# Designing a minibinder for an Enterococcus DUF3958 protein

A tyrosine sits partway along this target's helical binding site, where the starting binder both leans against it and reaches it with backbone hydrogen bonds. The target is a DUF3958 domain-containing protein from Enterococcus, and the binder has 87 residues. Every structure and binding effect here is a model's prediction, and none has been measured.

Target sequence: MTEIELEMTTRNVRQLEENQQENENQQRGMEQAMELYHEHFQRSNDLYSGINDTFYRNDFAPVFQQMQDEIHHERRQLFDQLEDELEELKQENRALDDQLSEEQYKRQQLLNKADEEEINNEQY

Starting binder: MSKIKKLVKKRPSKYIKRQRKSVKILIKFGYEEEKLEKKRKKIEKAFKEYKGTDNPKEKKELAFVIYKLLKDYLEEFKKRMKKIFKK

Folding the sequences together gives this model.
């Protein structure tokens, strides 16, 4: 029973470590995605601004200005959603940290118990 | 042989299901940004053509082309945002 419990806790620690590494990989990927879209939006906004500056007396000027306002709104909604996803990943990582600490403590207690049993058997 | 067999019954955890969602989101970001960038480049090309001509008829035609391309880009941006987070 103690031997089986020790094997289980060792397996659980390894699984939690792998889950935490994968979570951190996903956080980095999400941050890279946010940078990619930020850079795309900067290029897009510069283009819209150049067009608006060129067409300010054209019949289309109010429509171009409205389109730029609308893309700003959509960008804000996109980044709000990306920030929410990133925050969820961070909360999951903190929970994994706590679970890992608890399982490591449990494993250490089982190791200490096994050592005590070995010492007692040697005295007899 | 023991009761250990009952312990190995596996289901995907909530964590594994969330990992798959995040991976799908990341893959979609690259694909959708590439498509939006292609549309942005079409607008940029039409705008350069507009600035490069002195013909009033061509300028008027290119202004309408730029309008249509900007509208298409905006509608595709909205559509792609929905795809990334849905469903």
């Amino acid at each position: 029973m103690t031997e089986i419990e020790l094997e289980m806790t060792t397996r659980n620690v390894r699984q939690l470590e792998e889950n935490q590494q994968e979570n951190e990989n996903q956080q980095r990927g999400m941050e890279q995605a946010m940078e990619l879209y930020h850079e795309h939006f900067q290029r897009s906004n510069d283009l819209y601004s150049g067009i608006n500056d060129t067409f300010y007396r054209n019949d289309f000027a109010p429509v171009f200005q409205q389109m730029q306002d609308e893309i700003h709104h959509e960008r804000r909604q996109l980044f709000d959603q990306l920030e929410d996803e990133l925050e969820e990943l961070k909360q999951e990582n903190r929970a994994l940290d706590d679970q890992l600490s608890e399982e490591q403590y449990k494993r250490q207690q089982l190791l200490n118990k096994a050592d005590e049993e070995e010492i007692n058997n040697e005295q007899y | 042989m023991s009761k250990i067999k009952k312990l190995v019954k596996k289901r995907p955890s909530k964590y594994i299901k969330r990992q798959r969602k995040s991976v799908k989101i990341l893959i979609k970001f690259g694909y959708e940004e590439e498509k939006l960038e292609k549309k942005r480049k079409k607008i940029e090309k039409a705008f350069k053509e507009y600035k490069g001509t002195d013909n009033p008829k061509e300028k008027k035609e290119l202004a309408f082309v730029i309008y249509k391309l900007l509208k298409d880009y905006l509608e595709e941006f909205k559509k792609r945002m929905k795809k990334i987070f849905k469903k």

That tyrosine is target Y37. Binder helix 2 lies near the target's N19 to Y37, helix 3 follows H40 to F55, and helix 4 covers a nonpolar patch around F64 before continuing past E70 and E74.

Each round mutates the incumbent, the best binder so far. Mutations are carried forward only when the variant improves on it.

## The contact faces of helices 2, 3 and 4

Round 1. Does L to V at position 70, with L to K at 74, compromise predicted binding?

Result: Yes, predicted binding is compromised. Binder L70 nestles among target Y48, I51, F64 and M67, while valine reaches only M67. The new K74 forms a salt bridge with target E70, but binder K78 loses its own, so the charge pairing merely changes hands. Either mutation could be responsible.

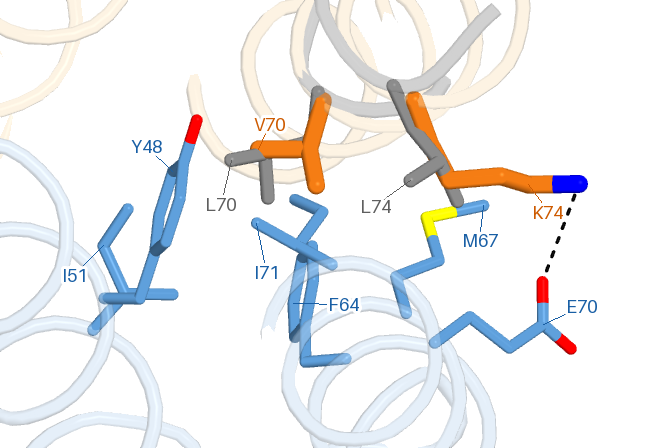
L to V at 70 and L to K at 74, with old side chains gray, new ones orange, and target Y48, I51, F64, M67, E70 and I71 blue. In every panel, a dashed line is a polar contact in that particular model; the text counts only contacts that most of the models share.

Round 2. Is the variant with Y to T at position 15 and A to E at 63 a stronger binder?

Result: No, it is expected to bind about as well. Threonine gives up the tyrosine's contacts with target N19 and L96. Glutamate keeps the alanine's place against target F55 and F60 and adds a hydrogen bond to N58. Loss and gain may cancel, or both may be minor.

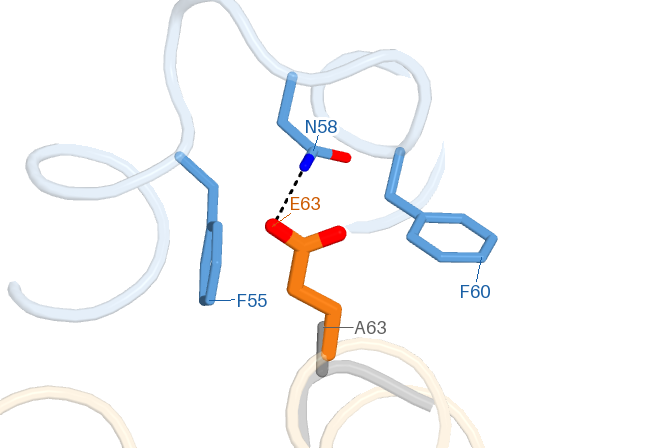
A to E at 63, with target F55, N58 and F60.

Round 3. Is the variant with K to Y at position 21, F to A at 47 and L to W at 74 predicted to be the better binder?

Result: No, it is predicted worse. Binder position 21 loses its salt bridge to target E85. Alanine only grazes the target's G50 to F55 stretch, which phenylalanine covers, and tryptophan finds no partners beyond the leucine's. The binder also shifts, so blame is hard to assign.

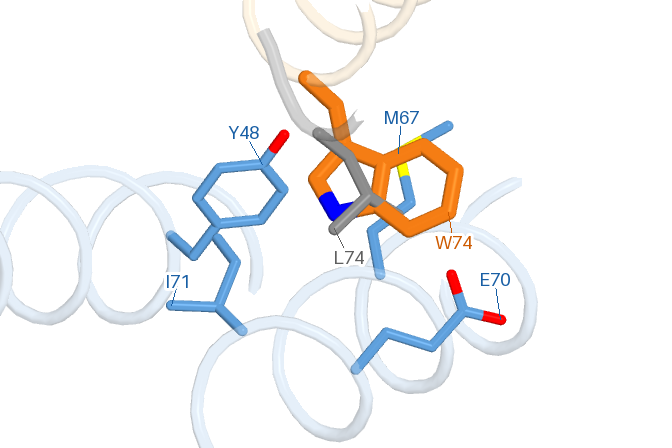
L to W at 74, with target Y48, M67, E70 and I71.

Round 4. True or false: would L to I at position 36, E to M at 44 and F to L at 47 boost affinity?

Result: False; predicted affinity stays level. Binder I36 settles against target H40, and methionine meets target L47 as glutamate does. The binder shifts, and its new leucine keeps target I51 and T54 while releasing G50 and F55. Position 47 apparently can do without a ring.

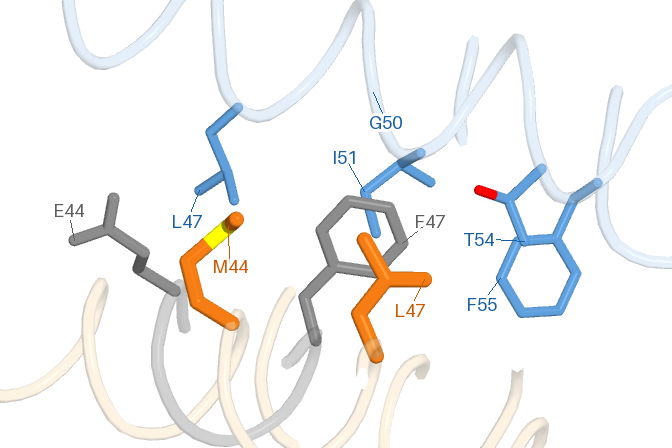
F to L at 47 and E to M at 44, with target L47, G50, I51, T54 and F55.

Round 5. Does binding get worse or better with Q to R at position 19 and I to L at 25?

Result: Better, the model predicts, and this variant becomes the incumbent. Glutamine only brushes target E22 and Q26, whereas the long, positive arginine forms salt bridges with target E85 and E88. Position 25 lets go of target M30, but binder V23 takes up that contact as the binder moves. Charge pairing is a plausible cause, though the mutations are not tested separately.

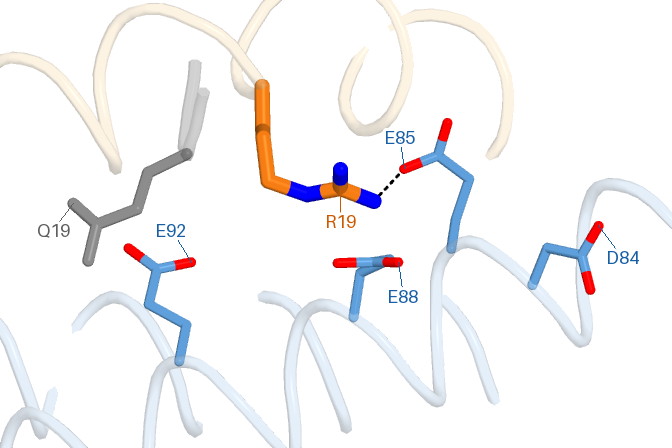
Q to R at 19, the old binder overlaid on the new pose, with target D84, E85, E88 and E92.

Round 6. Does I to R at position 16, with I to L at 66, compromise binding?

Result: No, predicted binding is intact. Arginine gives a previously unengaged position a salt bridge to target E92, while leucine keeps target F55 and loses F64. An extra salt bridge evidently does not guarantee a better variant.

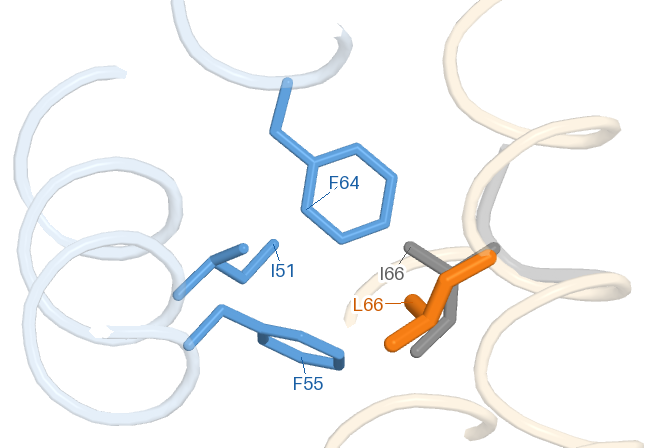
I to L at 66, with target I51, F55 and F64.

Round 7. Is the variant with I to T at position 16, A to G at 63 and I to V at 84 a stronger binder?

Result: No, it is modelled to bind about as well. Position 16 stays clear of the target, and 84 remains marginal near target Q81. Glycine gives up the alanine's packing against target F55 and F60, which suggests that this methyl group contributes little.

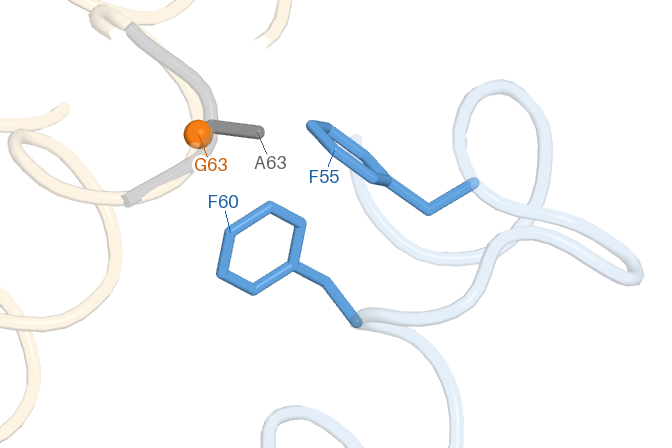
A to G at 63, with target F55 and F60.

Round 8. Is the variant with R to Q at position 40 and F to Y at 47 predicted to be the better binder?

Result: No, it is predicted worse. Glutamine removes a positive charge beside target R43, though it also loses its packing there. Tyrosine adds hydrogen bonds to target T54 and the G50 backbone, but leaves F55. Polar groups pay for shedding water, which may offset those bonds, yet the contacts do not settle the cause.

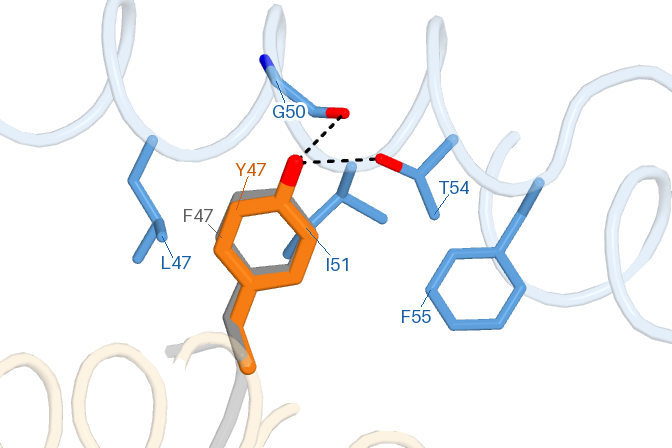
F to Y at 47, with target L47, G50, I51, T54 and F55.

Round 9. True or false: would P to R at position 12 and F to A at 77 boost affinity?

Result: False; computed affinity stays level. Position 12 has no lasting contact either way. Binder F77 lies against target F41, I71, E74, R75 and L78, and alanine merely skims I71. Binder L70 and Y73 gain contacts with target I51 and S44, perhaps compensating for this large loss.

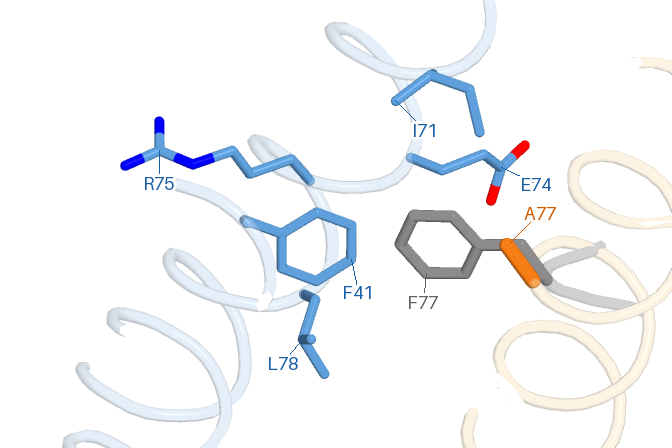
F to A at 77, with target F41, I71, E74, R75 and L78.

## The outer ends of the interface

Round 10. Does binding get worse or better with R to L at position 20 and Y to N at 31?

Result: Most likely neither, by the prediction. Binder R20 only brushes target E22 and Q26, while Y31 hydrogen-bonds to target Q32 and rests on L36. Both replacements lose touch with the target, so these contacts appear dispensable in this pose.

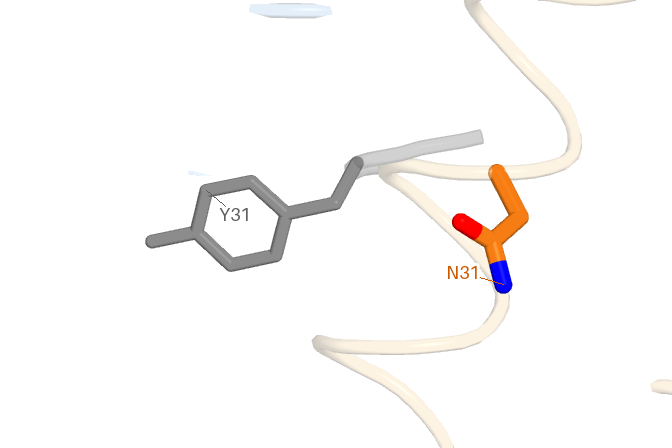
Y to N at 31, the old binder overlaid on the new pose, with no target residue near enough to draw.

Round 11. Do K to S at position 6, F to I at 47 and F to R at 85 compromise binding?

Result: They don't; they are predicted to strengthen it, giving a new incumbent. Position 6 stays off the target, and isoleucine narrows the contacts of 47 to target I51. Arginine keeps the phenylalanine's partners, target Q77 and Q81, and adds packing on L78, a salt bridge to E74 and a backbone hydrogen bond to Q81.

The binder shifts, and its R19 leaves target E88 and hydrogen-bonds to Q26. Arginine seems well suited to the polar, acidic surface near position 85, but the credit belongs to the mutations together.

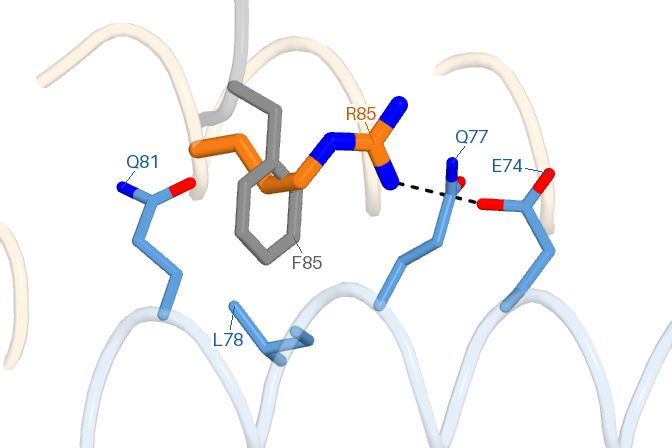
F to R at 85, the old binder overlaid on the new pose, with target E74, Q77, L78 and Q81.

Round 12. Is the variant with S to T at position 2 and L to F at 26 a stronger binder?

Result: No, it is predicted to be weaker. Position 2 makes no lasting contact. Phenylalanine keeps the leucine's partners, target M30, Y37 and L82, but binder I84 loses target L78 and binder K87 loses its salt bridge to E85. The bulkier ring may be nudging the end of helix 4 away.

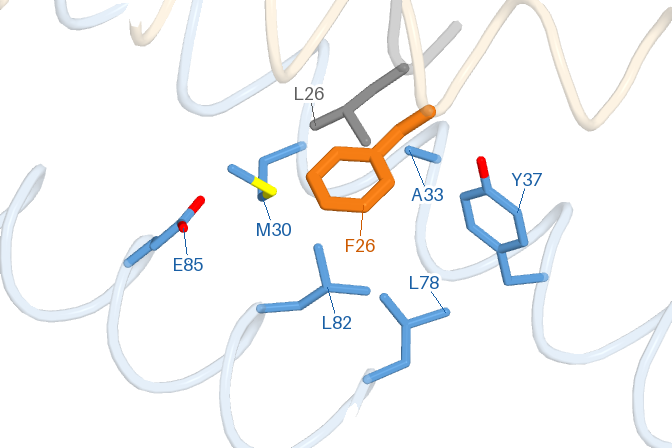
L to F at 26, with target M30, A33, Y37, L78, L82 and E85.

## Helix 4 and its surroundings

Round 13. Is the variant with K to L at position 3 and L to A at 70 predicted to be the better binder?

Result: No, it is predicted comparable. Position 3 stays off the target. Alanine loses target L47 and I51 but keeps Y48 and F64, and binder I43 and I66 pick up I51 and F64. Neighbors seem able to cover for a small residue here, so size alone may not explain round 1.

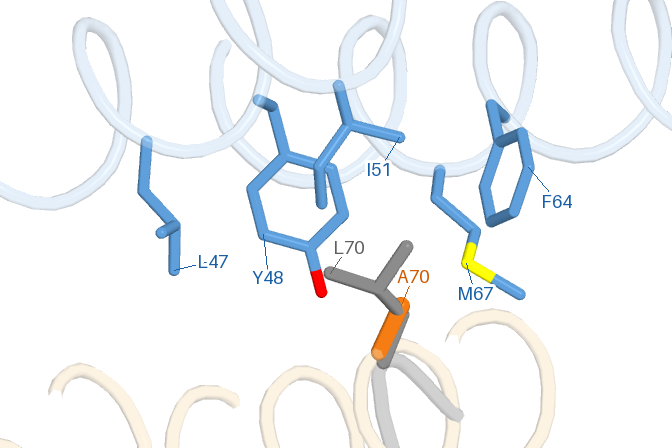
L to A at 70, with target L47, Y48, I51, F64 and M67.

Round 14. True or false: would Y to S at position 15 and I to V at 84 boost affinity?

Result: False; predicted affinity stays level. Binder Y15 now only grazes target E92, so serine has little to lose. Valine rests on target Y37 and L78 just as isoleucine does, suggesting that the smaller branched side chain suffices.

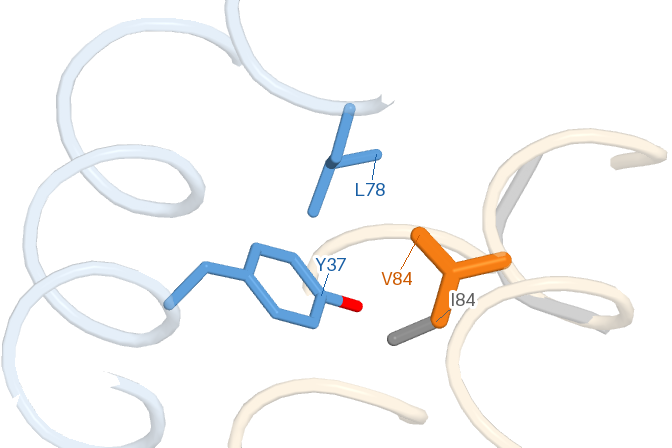
I to V at 84, with target Y37 and L78.

Round 15. Does binding get worse or better with S to T at position 2 and K to L at 3?

Result: Most likely neither, according to the model. Neither position holds a target contact before or after, although binder R11 gains a salt bridge to target E92. The threonine's apparent harmlessness points to F26 as the likelier problem in round 12.

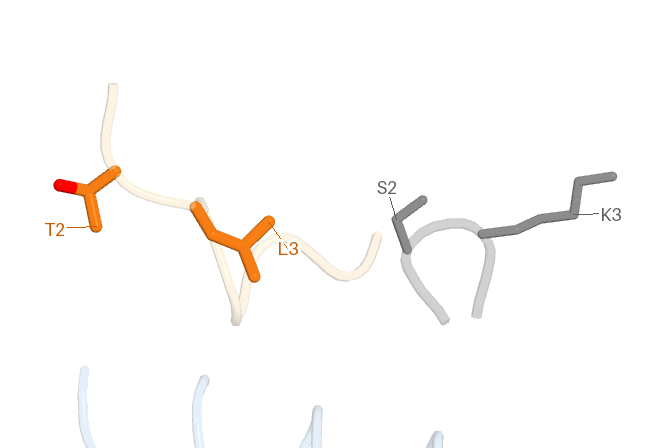
S to T at 2 and K to L at 3, the old binder overlaid on the new pose, with no target residue near enough to draw.

Round 16. Do E to Q at position 33, F to Y at 77 and K to S at 78 compromise binding?

Result: Yes, predicted binding is severely compromised. Glutamine, in the loop after helix 2, loses the salt bridge to target R43 and the hydrogen bond to H40. Serine loses the salt bridge to target E70, and tyrosine slips off F41 and S44. Since alanine at 77 is tolerated in round 9, the lost charges are the likelier cause, though an ill-fitting hydroxyl remains possible.

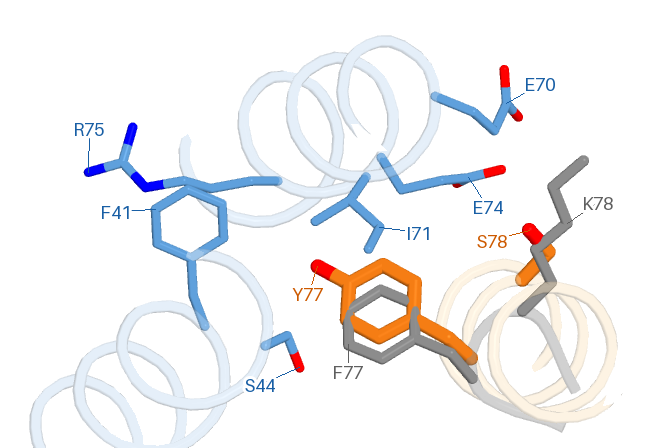
F to Y at 77 and K to S at 78, with target F41, S44, E70, I71, E74 and R75.

Round 17. Is the variant with R to M at position 18, I to V at 66 and L to A at 70 a stronger binder?

Result: No, it is expected to bind about as well. Position 18 is away from the target in this pose. Alanine again keeps target Y48 and F64, while valine adds I51 and F64 to the isoleucine's F55. The patch seems to accept different nonpolar combinations.

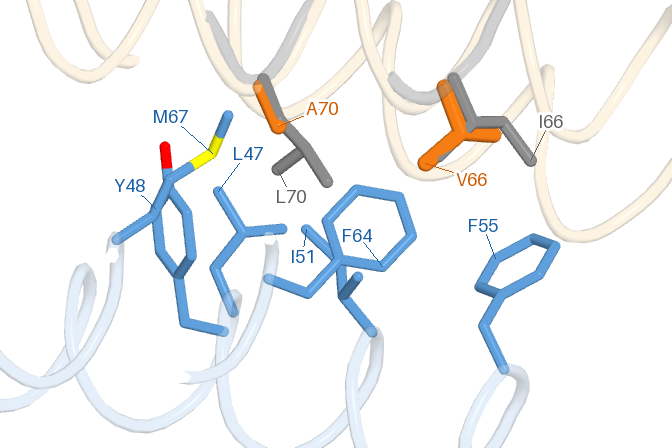
L to A at 70 and I to V at 66, with target L47, Y48, I51, F55, F64 and M67.

Round 18. Is the variant with K to L at position 3 and E to Y at 44 predicted to be the better binder?

Result: No, it is predicted comparable. Position 3 again makes no contact. Tyrosine lies against target L47, which glutamate hardly reaches, while binder E33 loses its hydrogen bond to target H40. As with methionine in round 4, a less polar residue at 44 brings no evident benefit.

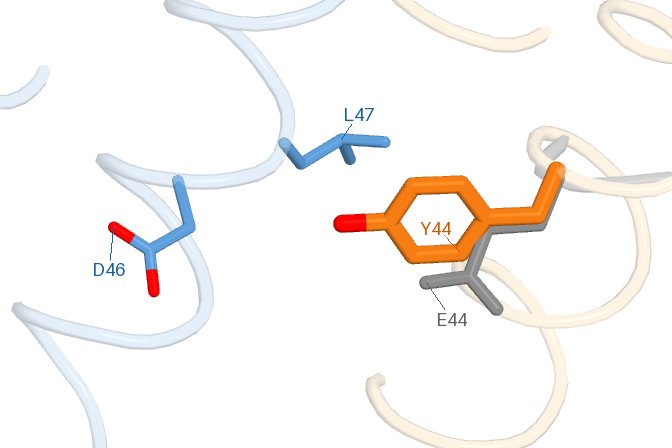
E to Y at 44, with target D46 and L47.

Round 19. True or false: would S to G at position 13, K to H at 51 and I to L at 84 boost affinity?

Result: False; predicted affinity goes down. Glycine just brushes target N19, histidine keeps the lysine's contact with T54, and leucine keeps Y37 and L78. Elsewhere, binder V23, L26 and R40 lose packing on target M30, Y37 and L47. The mutated residues' own contacts do not explain the drop, though glycine might loosen helix 2.

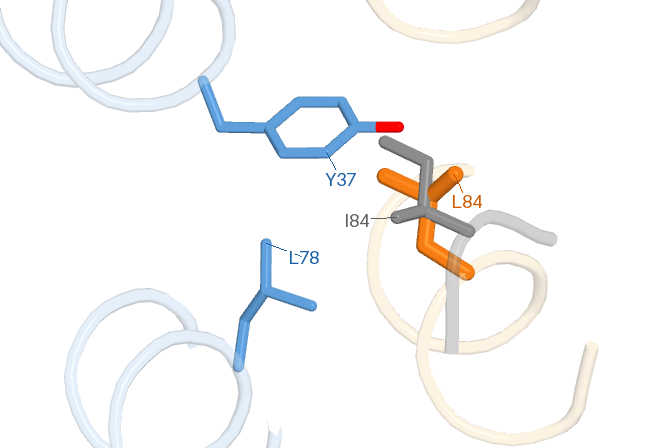
I to L at 84, with target Y37 and L78.

## The whole interface

The best design comes from round 11. It carries Q to R at 19, I to L at 25, K to S at 6, F to I at 47 and F to R at 85. It is predicted to bind far better than the start, with a confidently modelled interface.

Final binder: MSKIKSLVKKRPSKYIKRRRKSVKLLIKFGYEEEKLEKKRKKIEKAIKEYKGTDNPKEKKELAFVIYKLLKDYLEEFKKRMKKIRKK

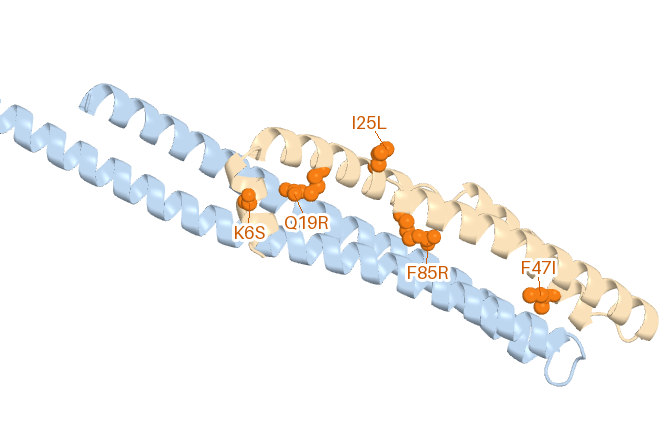
The final complex, with the target pale blue, the binder pale orange, and side chains that differ from the start as orange spheres.

The predictions favor a nonpolar center flanked by complementary charges. Binder I47, I66, Y67, L70, Y73 and L74 cover the target surface from L47 to I71. Position 47 does well with isoleucine or leucine, while 66 and 70 can shrink to valine and alanine. Leucine is the safer choice at 74, and at 26 beside target Y37, where binder 84 accepts isoleucine or valine.

Around that center, the favored design has arginine at 19, near target Q26 and E92, and arginine at 85, paired with target E74. It also keeps binder E33 opposite target R43 and binder K78 opposite target E70.

Above all, the predictions argue against removing those last two charges while placing tyrosine at 77. Phenylalanine at 26, lysine or tryptophan at 74, and alanine or tyrosine at 47 also appear only in weaker variants, though always alongside other mutations. Extra contacts alone are a poor guide, since new hydrogen bonds and packing often leave predicted binding no better.